Researcher: What surface does this minibinder cover on its target, a MmcQ/YjbR family DNA-binding protein from Clostridia?

The target sequence is MTVDEIKKYCIDKPMTTEEYPFGDIPICYKLNGKIFAQLYPKSDRYMITLKCSPQEGEFYRTAFPSIVVRGYHCPPVQQPYWNTVYLDNFPDNELKVMIDMAYDLVFKSFSKKVQEKLLKTIGNI

The starting binder is QNYLPPEEKKQFIEDTANYLVKKYGMPYEDAKALAEFVYEVSKGDPGKAEEYADYVYENYYKEELGQ

Modeller: It covers target loops bearing P21, F22, P26 and H73 through P75, the adjoining helical residues V77 and Q78, and strand residues including K30, Q38 and W82. The 67-residue binder meets them mainly with helices 2 and 3. All structures and binding outcomes here are computer predictions based on a model's assessment of the interface, not measurements.

Researcher: Each round alters the best binder so far, the parent sequence. The first combines E29→V and F37→T in helix 2, where E29 grazes target P76 and F37 rests against target F22, P26 and H73. What happens?

Modeller: The modelled interaction gets weaker. V29 settles against P76, and binder E40 gains hydrogen bonds to target Y72 and H73, but T37 only brushes H73. Losing the ring probably outweighs those gains, though the changes are not separated.

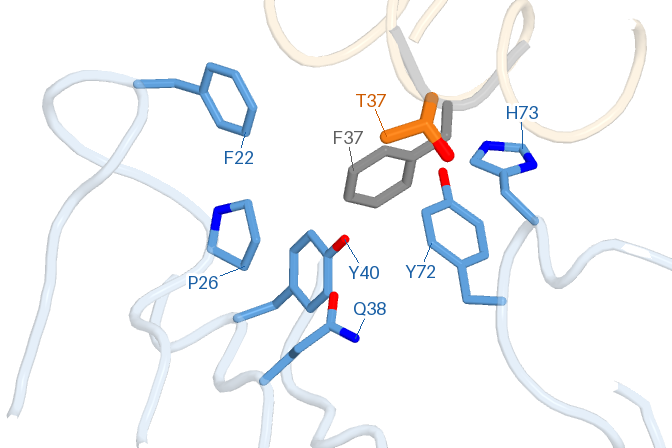
F37→T with target F22, P26, Y72 and H73, showing the old side chain in gray, the new one in orange and target residues in blue. Throughout, dashed lines are the polar contacts of just the one model drawn; the discussion ignores those that don't recur across predictions.

Researcher: What about F37→N alone, replacing that same ring with an amide?

Modeller: This is a far poorer predicted binder, with no reliable placement on the target. A small polar side chain presumably cannot replace phenylalanine against this largely nonpolar patch.

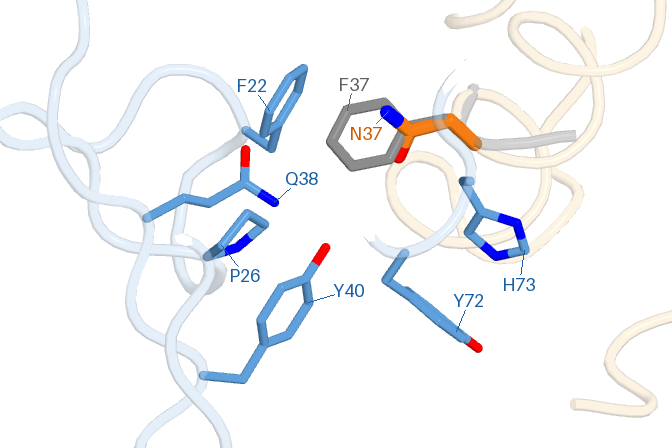
F37→N beside target F22, P26, Y72 and H73.

Researcher: And F37→I together with A33→I, whose alanine touches target P75 from helix 2?

Modeller: The pair is expected to reduce affinity. I37 retains only H73, and I33 meets target P76 instead of P75. Binder D30 loses its packing, and binder K43 its salt bridge to target D24. Hydrophobicity alone may be insufficient at 37, although the bulk at 33 could also be responsible.

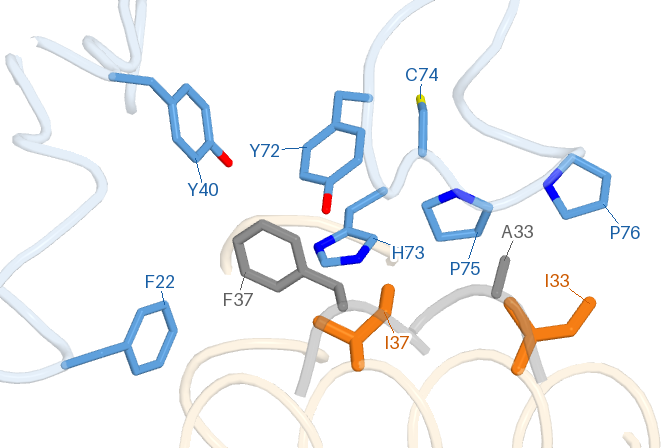
F37→I and A33→I with target F22, H73, P75 and P76.

Researcher: Also in helix 2, D30 lies against target P75 and V77 and hydrogen-bonds to the V77 backbone, while L34 touches P75. How do D30→E and L34→I fare?

Modeller: Predicted binding is about the same, so the parent sequence stays. E30 keeps those contacts and adds target P76, and I34 still meets P75. Both changes seem to conserve the relevant chemistry.

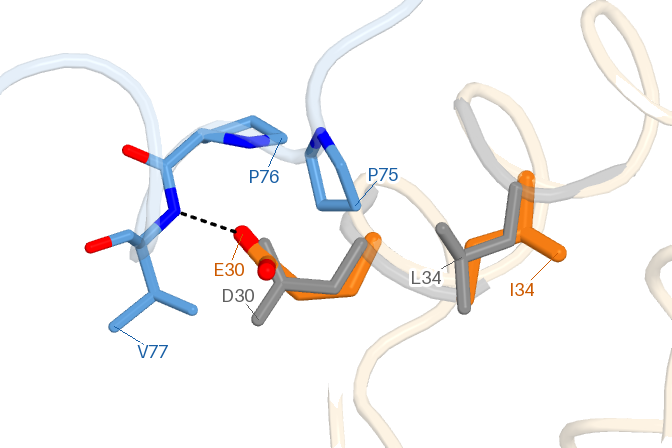
D30→E and L34→I near target P75, P76 and V77.

Researcher: Suppose that hydrogen-bonding aspartate becomes aromatic, with D30→W?

Modeller: That is predicted to destabilize the complex. W30 contacts target P76 and V77 without the backbone hydrogen bond, and binder Y60 loses its backbone bond to target Q78. A carboxylate can accept a hydrogen bond from a backbone amide and an indole cannot, which may explain the difference.

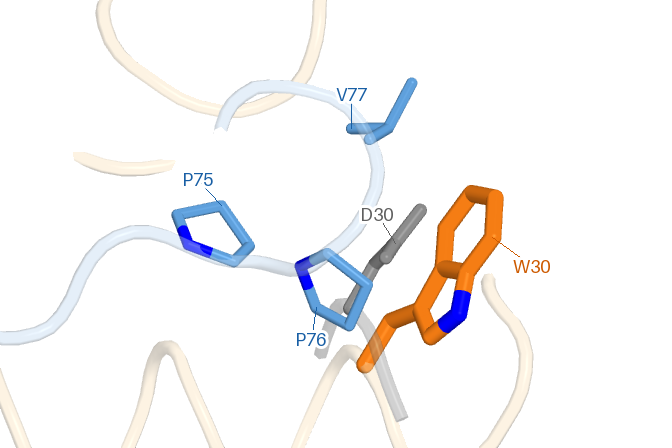
D30→W alongside target P75, P76 and V77.

Researcher: Does a flexible side chain in the same spot, D30→M, behave differently?

Modeller: It too is expected to be a weaker binder than the parent sequence. Methionine touches target P75 and V77, but the same hydrogen bonds disappear, and binder Y61 loses contact with V77. Nonpolar contact apparently cannot replace the acid's bond.

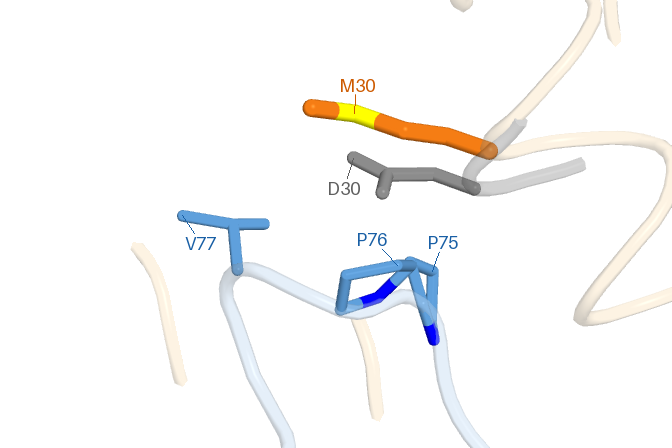
D30→M with target P75, P76 and V77.

Researcher: Next, D30→V comes with Y52→I. The tyrosine sits in helix 3 against target F22. What is the prediction?

Modeller: The modelled interaction gets much weaker, and no dependable arrangement emerges. Valine cannot make the aspartate's hydrogen bond, and isoleucine may fit F22 less well than a ring, but their shares are unknown.

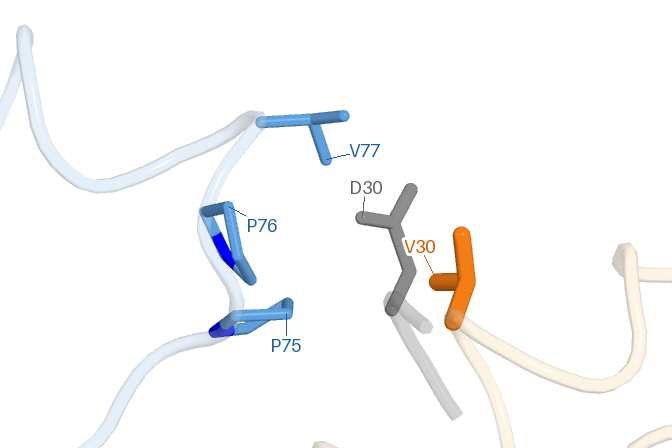
D30→V beside target P75, P76 and V77.

Researcher: How about A33→L, beside target P75, with N59→R, where the helix 3 asparagine hydrogen-bonds to target K30?

Modeller: That variant is a poorer predicted binder. L33 keeps the P75 contact, while R59 trades the hydrogen bond for a positive charge near K30. Repulsion is a plausible cause, though binder D30 also loses packing against target V77, and the leucine may contribute.

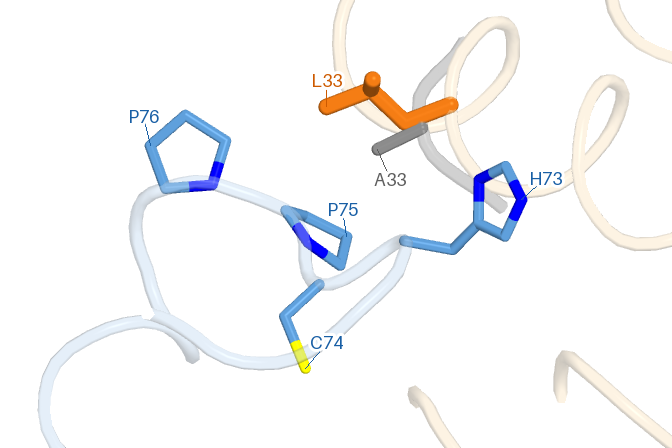
A33→L with target H73, C74, P75 and P76.

Researcher: D30→W returns with Y60→N. In helix 3, Y60 lies against target I35, Q38 and W82, bonding to Q38 and, through its backbone, to target Q78. What follows?

Modeller: Together they are expected to reduce affinity. W30 touches target P75 and V77 without a hydrogen bond, and N60 only skims I35, Q38 and Q78. Since D30→W is unfavorable alone, the asparagine's own effect is unclear.

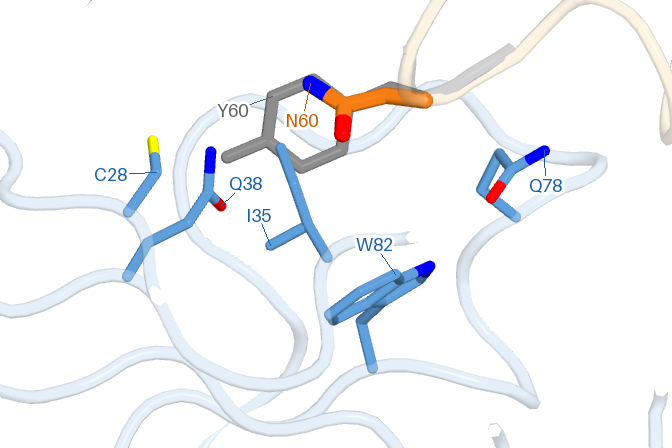
Y60→N among target I35, Q38, Q78 and W82.

Researcher: E40 in helix 2 forms a salt bridge with target R45. What does E40→I do?

Modeller: Expected affinity hardly moves, and the change is not kept. Isoleucine makes only glancing contact with target R45, Y72 and H73, suggesting that the salt bridge contributes little.

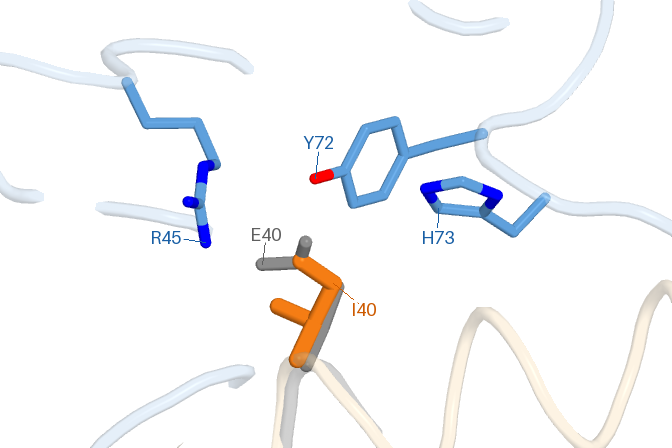
E40→I near target R45, Y72 and H73.

Researcher: Then what of E40→Q at that salt bridge, with Y52→V at the contact with target F22?

Modeller: They are predicted to destabilize the complex greatly, leaving no trustworthy structure to inspect. Because position 40 tolerates losing its charge, suspicion falls on Y52. Both variants lacking that ring fare very badly, although neither isolates it.

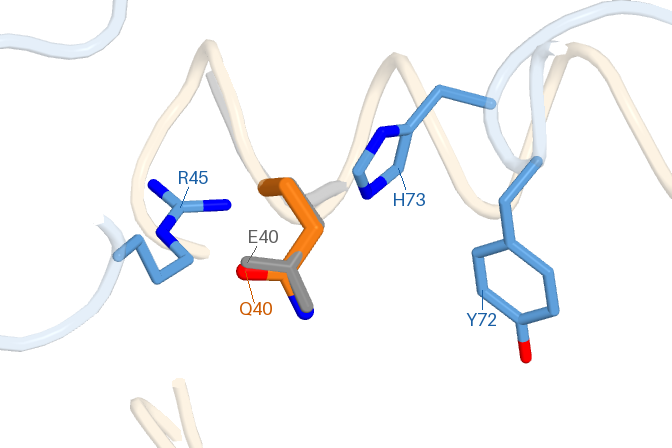
E40→Q with target R45, Y72 and H73.

Researcher: V56 in helix 3 also touches target F22. Does V56→I matter?

Modeller: The modelled interaction is essentially as strong as before, so the starting design remains the parent sequence. I56 still meets F22, binder F37 loses that contact, and binder E40 gains bonds to target Y72 and H73. These shifts may offset one another.

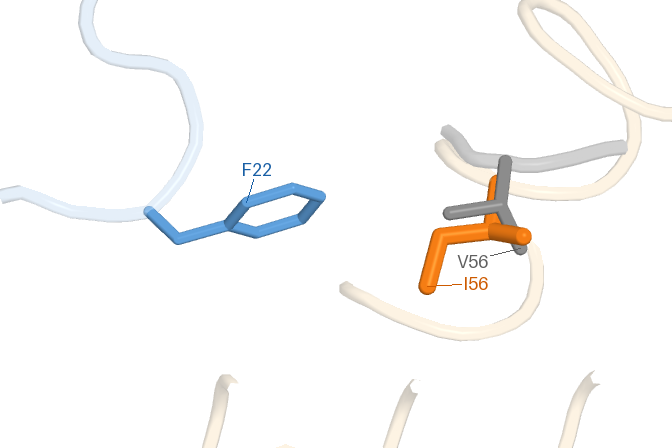
V56→I beside target F22.

Researcher: Y3, in the binder's opening loop, grazes target R45, and E63 in helix 3 rests against target K34. What comes of Y3→G with E63→Y?

Modeller: The result is a poorer predicted binder. G3 has no lasting target contact, and Y63 still lies against K34. The contacts do not really explain the decline.

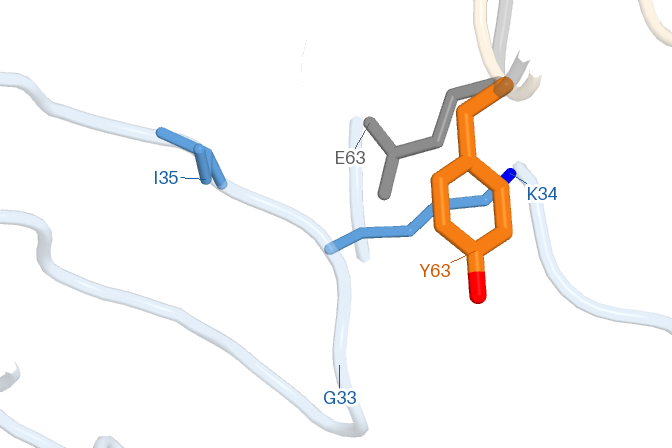
E63→Y with target G33, K34 and I35.

Researcher: Consider Y55→W and E64→Y in helix 3. Y55 touches target P21 and F22 and hydrogen-bonds to target K30, while E64 forms a salt bridge with target K51 and touches target Q78. How does the pair do?

Modeller: It is expected to enhance affinity, and both changes enter the parent sequence. W55 keeps P21 and F22 but loses the K30 bond. Y64 hydrogen-bonds to target K51 and W82 and lies against Q78 and W82, while binder E40 gains a bond to target Y72. Tyrosine's combination of ring and hydroxyl may suit that mixed surface, but either change could carry the gain.

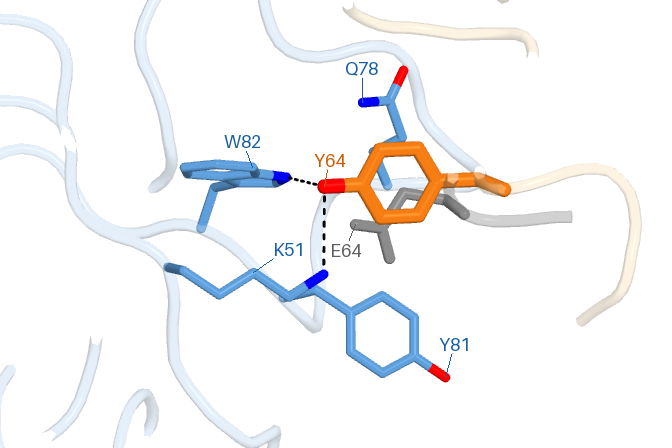
E64→Y among target K51, Q78, Y81 and W82.

Researcher: V41 in helix 2 touches target F22, and Y61 in helix 3 touches target P75 and V77. What about V41→F with Y61→H?

Modeller: This is expected to be a much weaker binder. F41 reaches target F22, P26 and Y40, but binder F37 loses P26, binder K43 loses its salt bridge, and H61 retains only V77. Crowding at 41, reduced packing at 61, or both could be responsible.

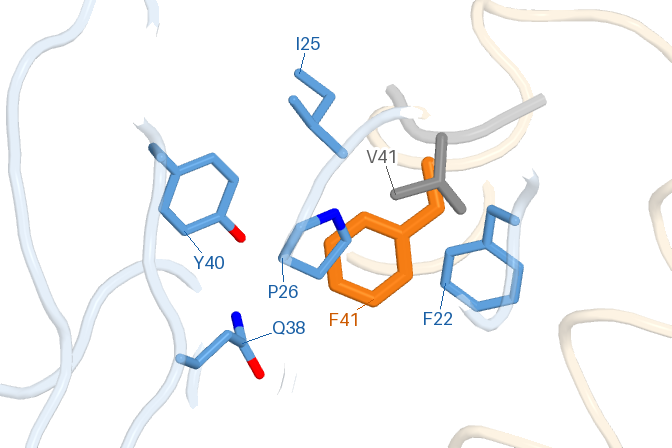
V41→F with target F22, I25, P26 and Y40.

Researcher: In this parent sequence, L34 still meets target P75, and E63 only brushes target K34. What do L34→T and E63→P give?

Modeller: They are predicted to stabilize the complex, and both carry forward. Each new side chain makes only faint contact with the same partner. Binder Q67 gains a backbone hydrogen bond to target Y81, while binder A33 loses P75 and binder E40 loses target Y72. Proline might reposition the binder's tail, but the local contacts offer no clear explanation, and neither change is isolated.

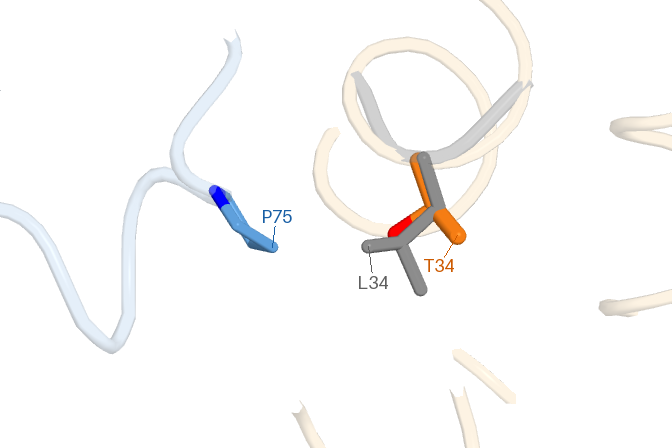
L34→T beside target P75.

Researcher: Back in helix 2, E29 grazes target P76. Does E29→L have an effect?

Modeller: Predicted affinity stays roughly level, and E29 is retained. Leucine scarcely reaches P76 either, so this position seems peripheral.

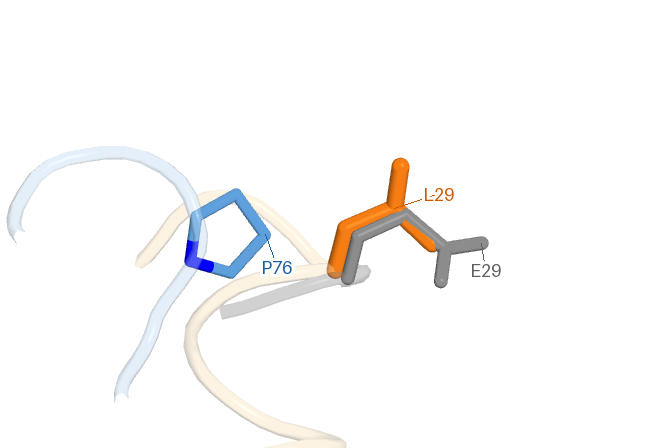
E29→L near target P76.

Researcher: Y60 now rests against target Q38 and W82, with its backbone bonded to target Q78. How does Y60→Q fare?

Modeller: The modelled interaction gets stronger, and the change is kept. Q60 gives up the ring's packing, hydrogen-bonds to Q38 and preserves the Q78 bond, while binder P63 settles against target K34. Glutamine may offer a polar group with the reach that the shorter asparagine lacks, though those variants differ elsewhere too.

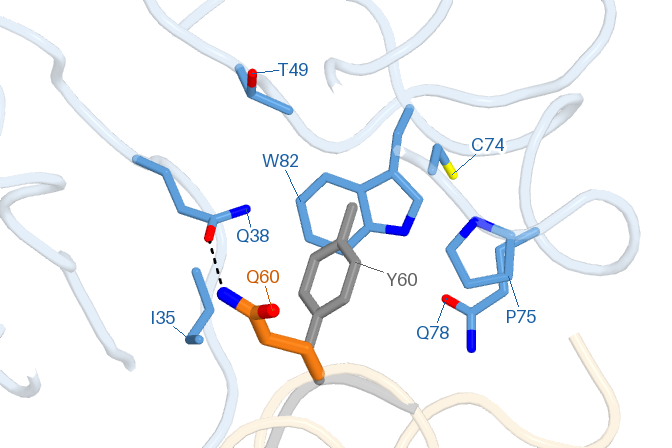
Y60→Q among target I35, Q38, Q78 and W82.

Researcher: Which design ranks highest overall?

Modeller: The one carrying L34→T, Y55→W, Y60→Q, E63→P and E64→Y. It is a far better predicted binder than the start, with a confidently modelled interface.

Its sequence is QNYLPPEEKKQFIEDTANYLVKKYGMPYEDAKATAEFVYEVSKGDPGKAEEYADWVYENQYKPYLGQ

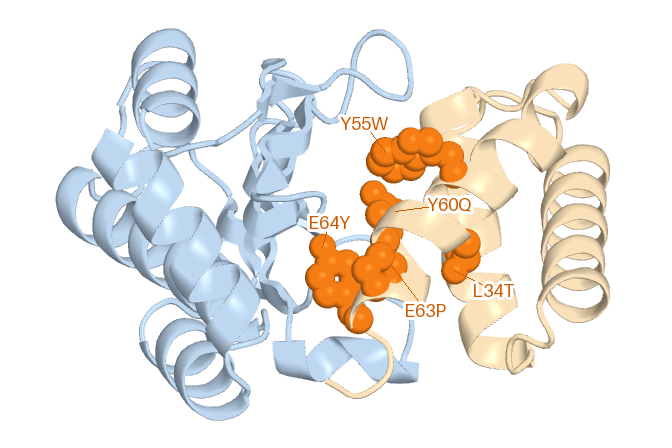
The whole final complex, with the target pale blue, the binder pale orange and side chains that differ from the start as orange spheres.

Researcher: So what does this target want from a binder?

Modeller: The predictions favor a nonpolar cluster around target F22, with aromatic rings at binder positions 37, 52 and 55 and compact aliphatic side chains at 41 and 56. They also favor aspartate or glutamate at binder 30, bonding to the backbone of target V77, with binder Y61 covering target P75 and V77.

Along helix 3, they favor neutral amides at 59 and 60, facing target K30 and Q38. In the final model, binder P63 meets target K34, binder Y64 lies against target K51 and W82 and bonds to the backbone of target I35, and binder Q67 bonds to target K51 and Y81. Support for binder T34, W55, P63 and Y64 comes only from paired changes, and positions 29 and 40 appear tolerant.

The clearest things to avoid are a small polar residue at 37 and a nonpolar one at 30. Paired changes also caution against removing the ring at 52, placing a positive charge at 59, and combining extra bulk at 41 with histidine at 61.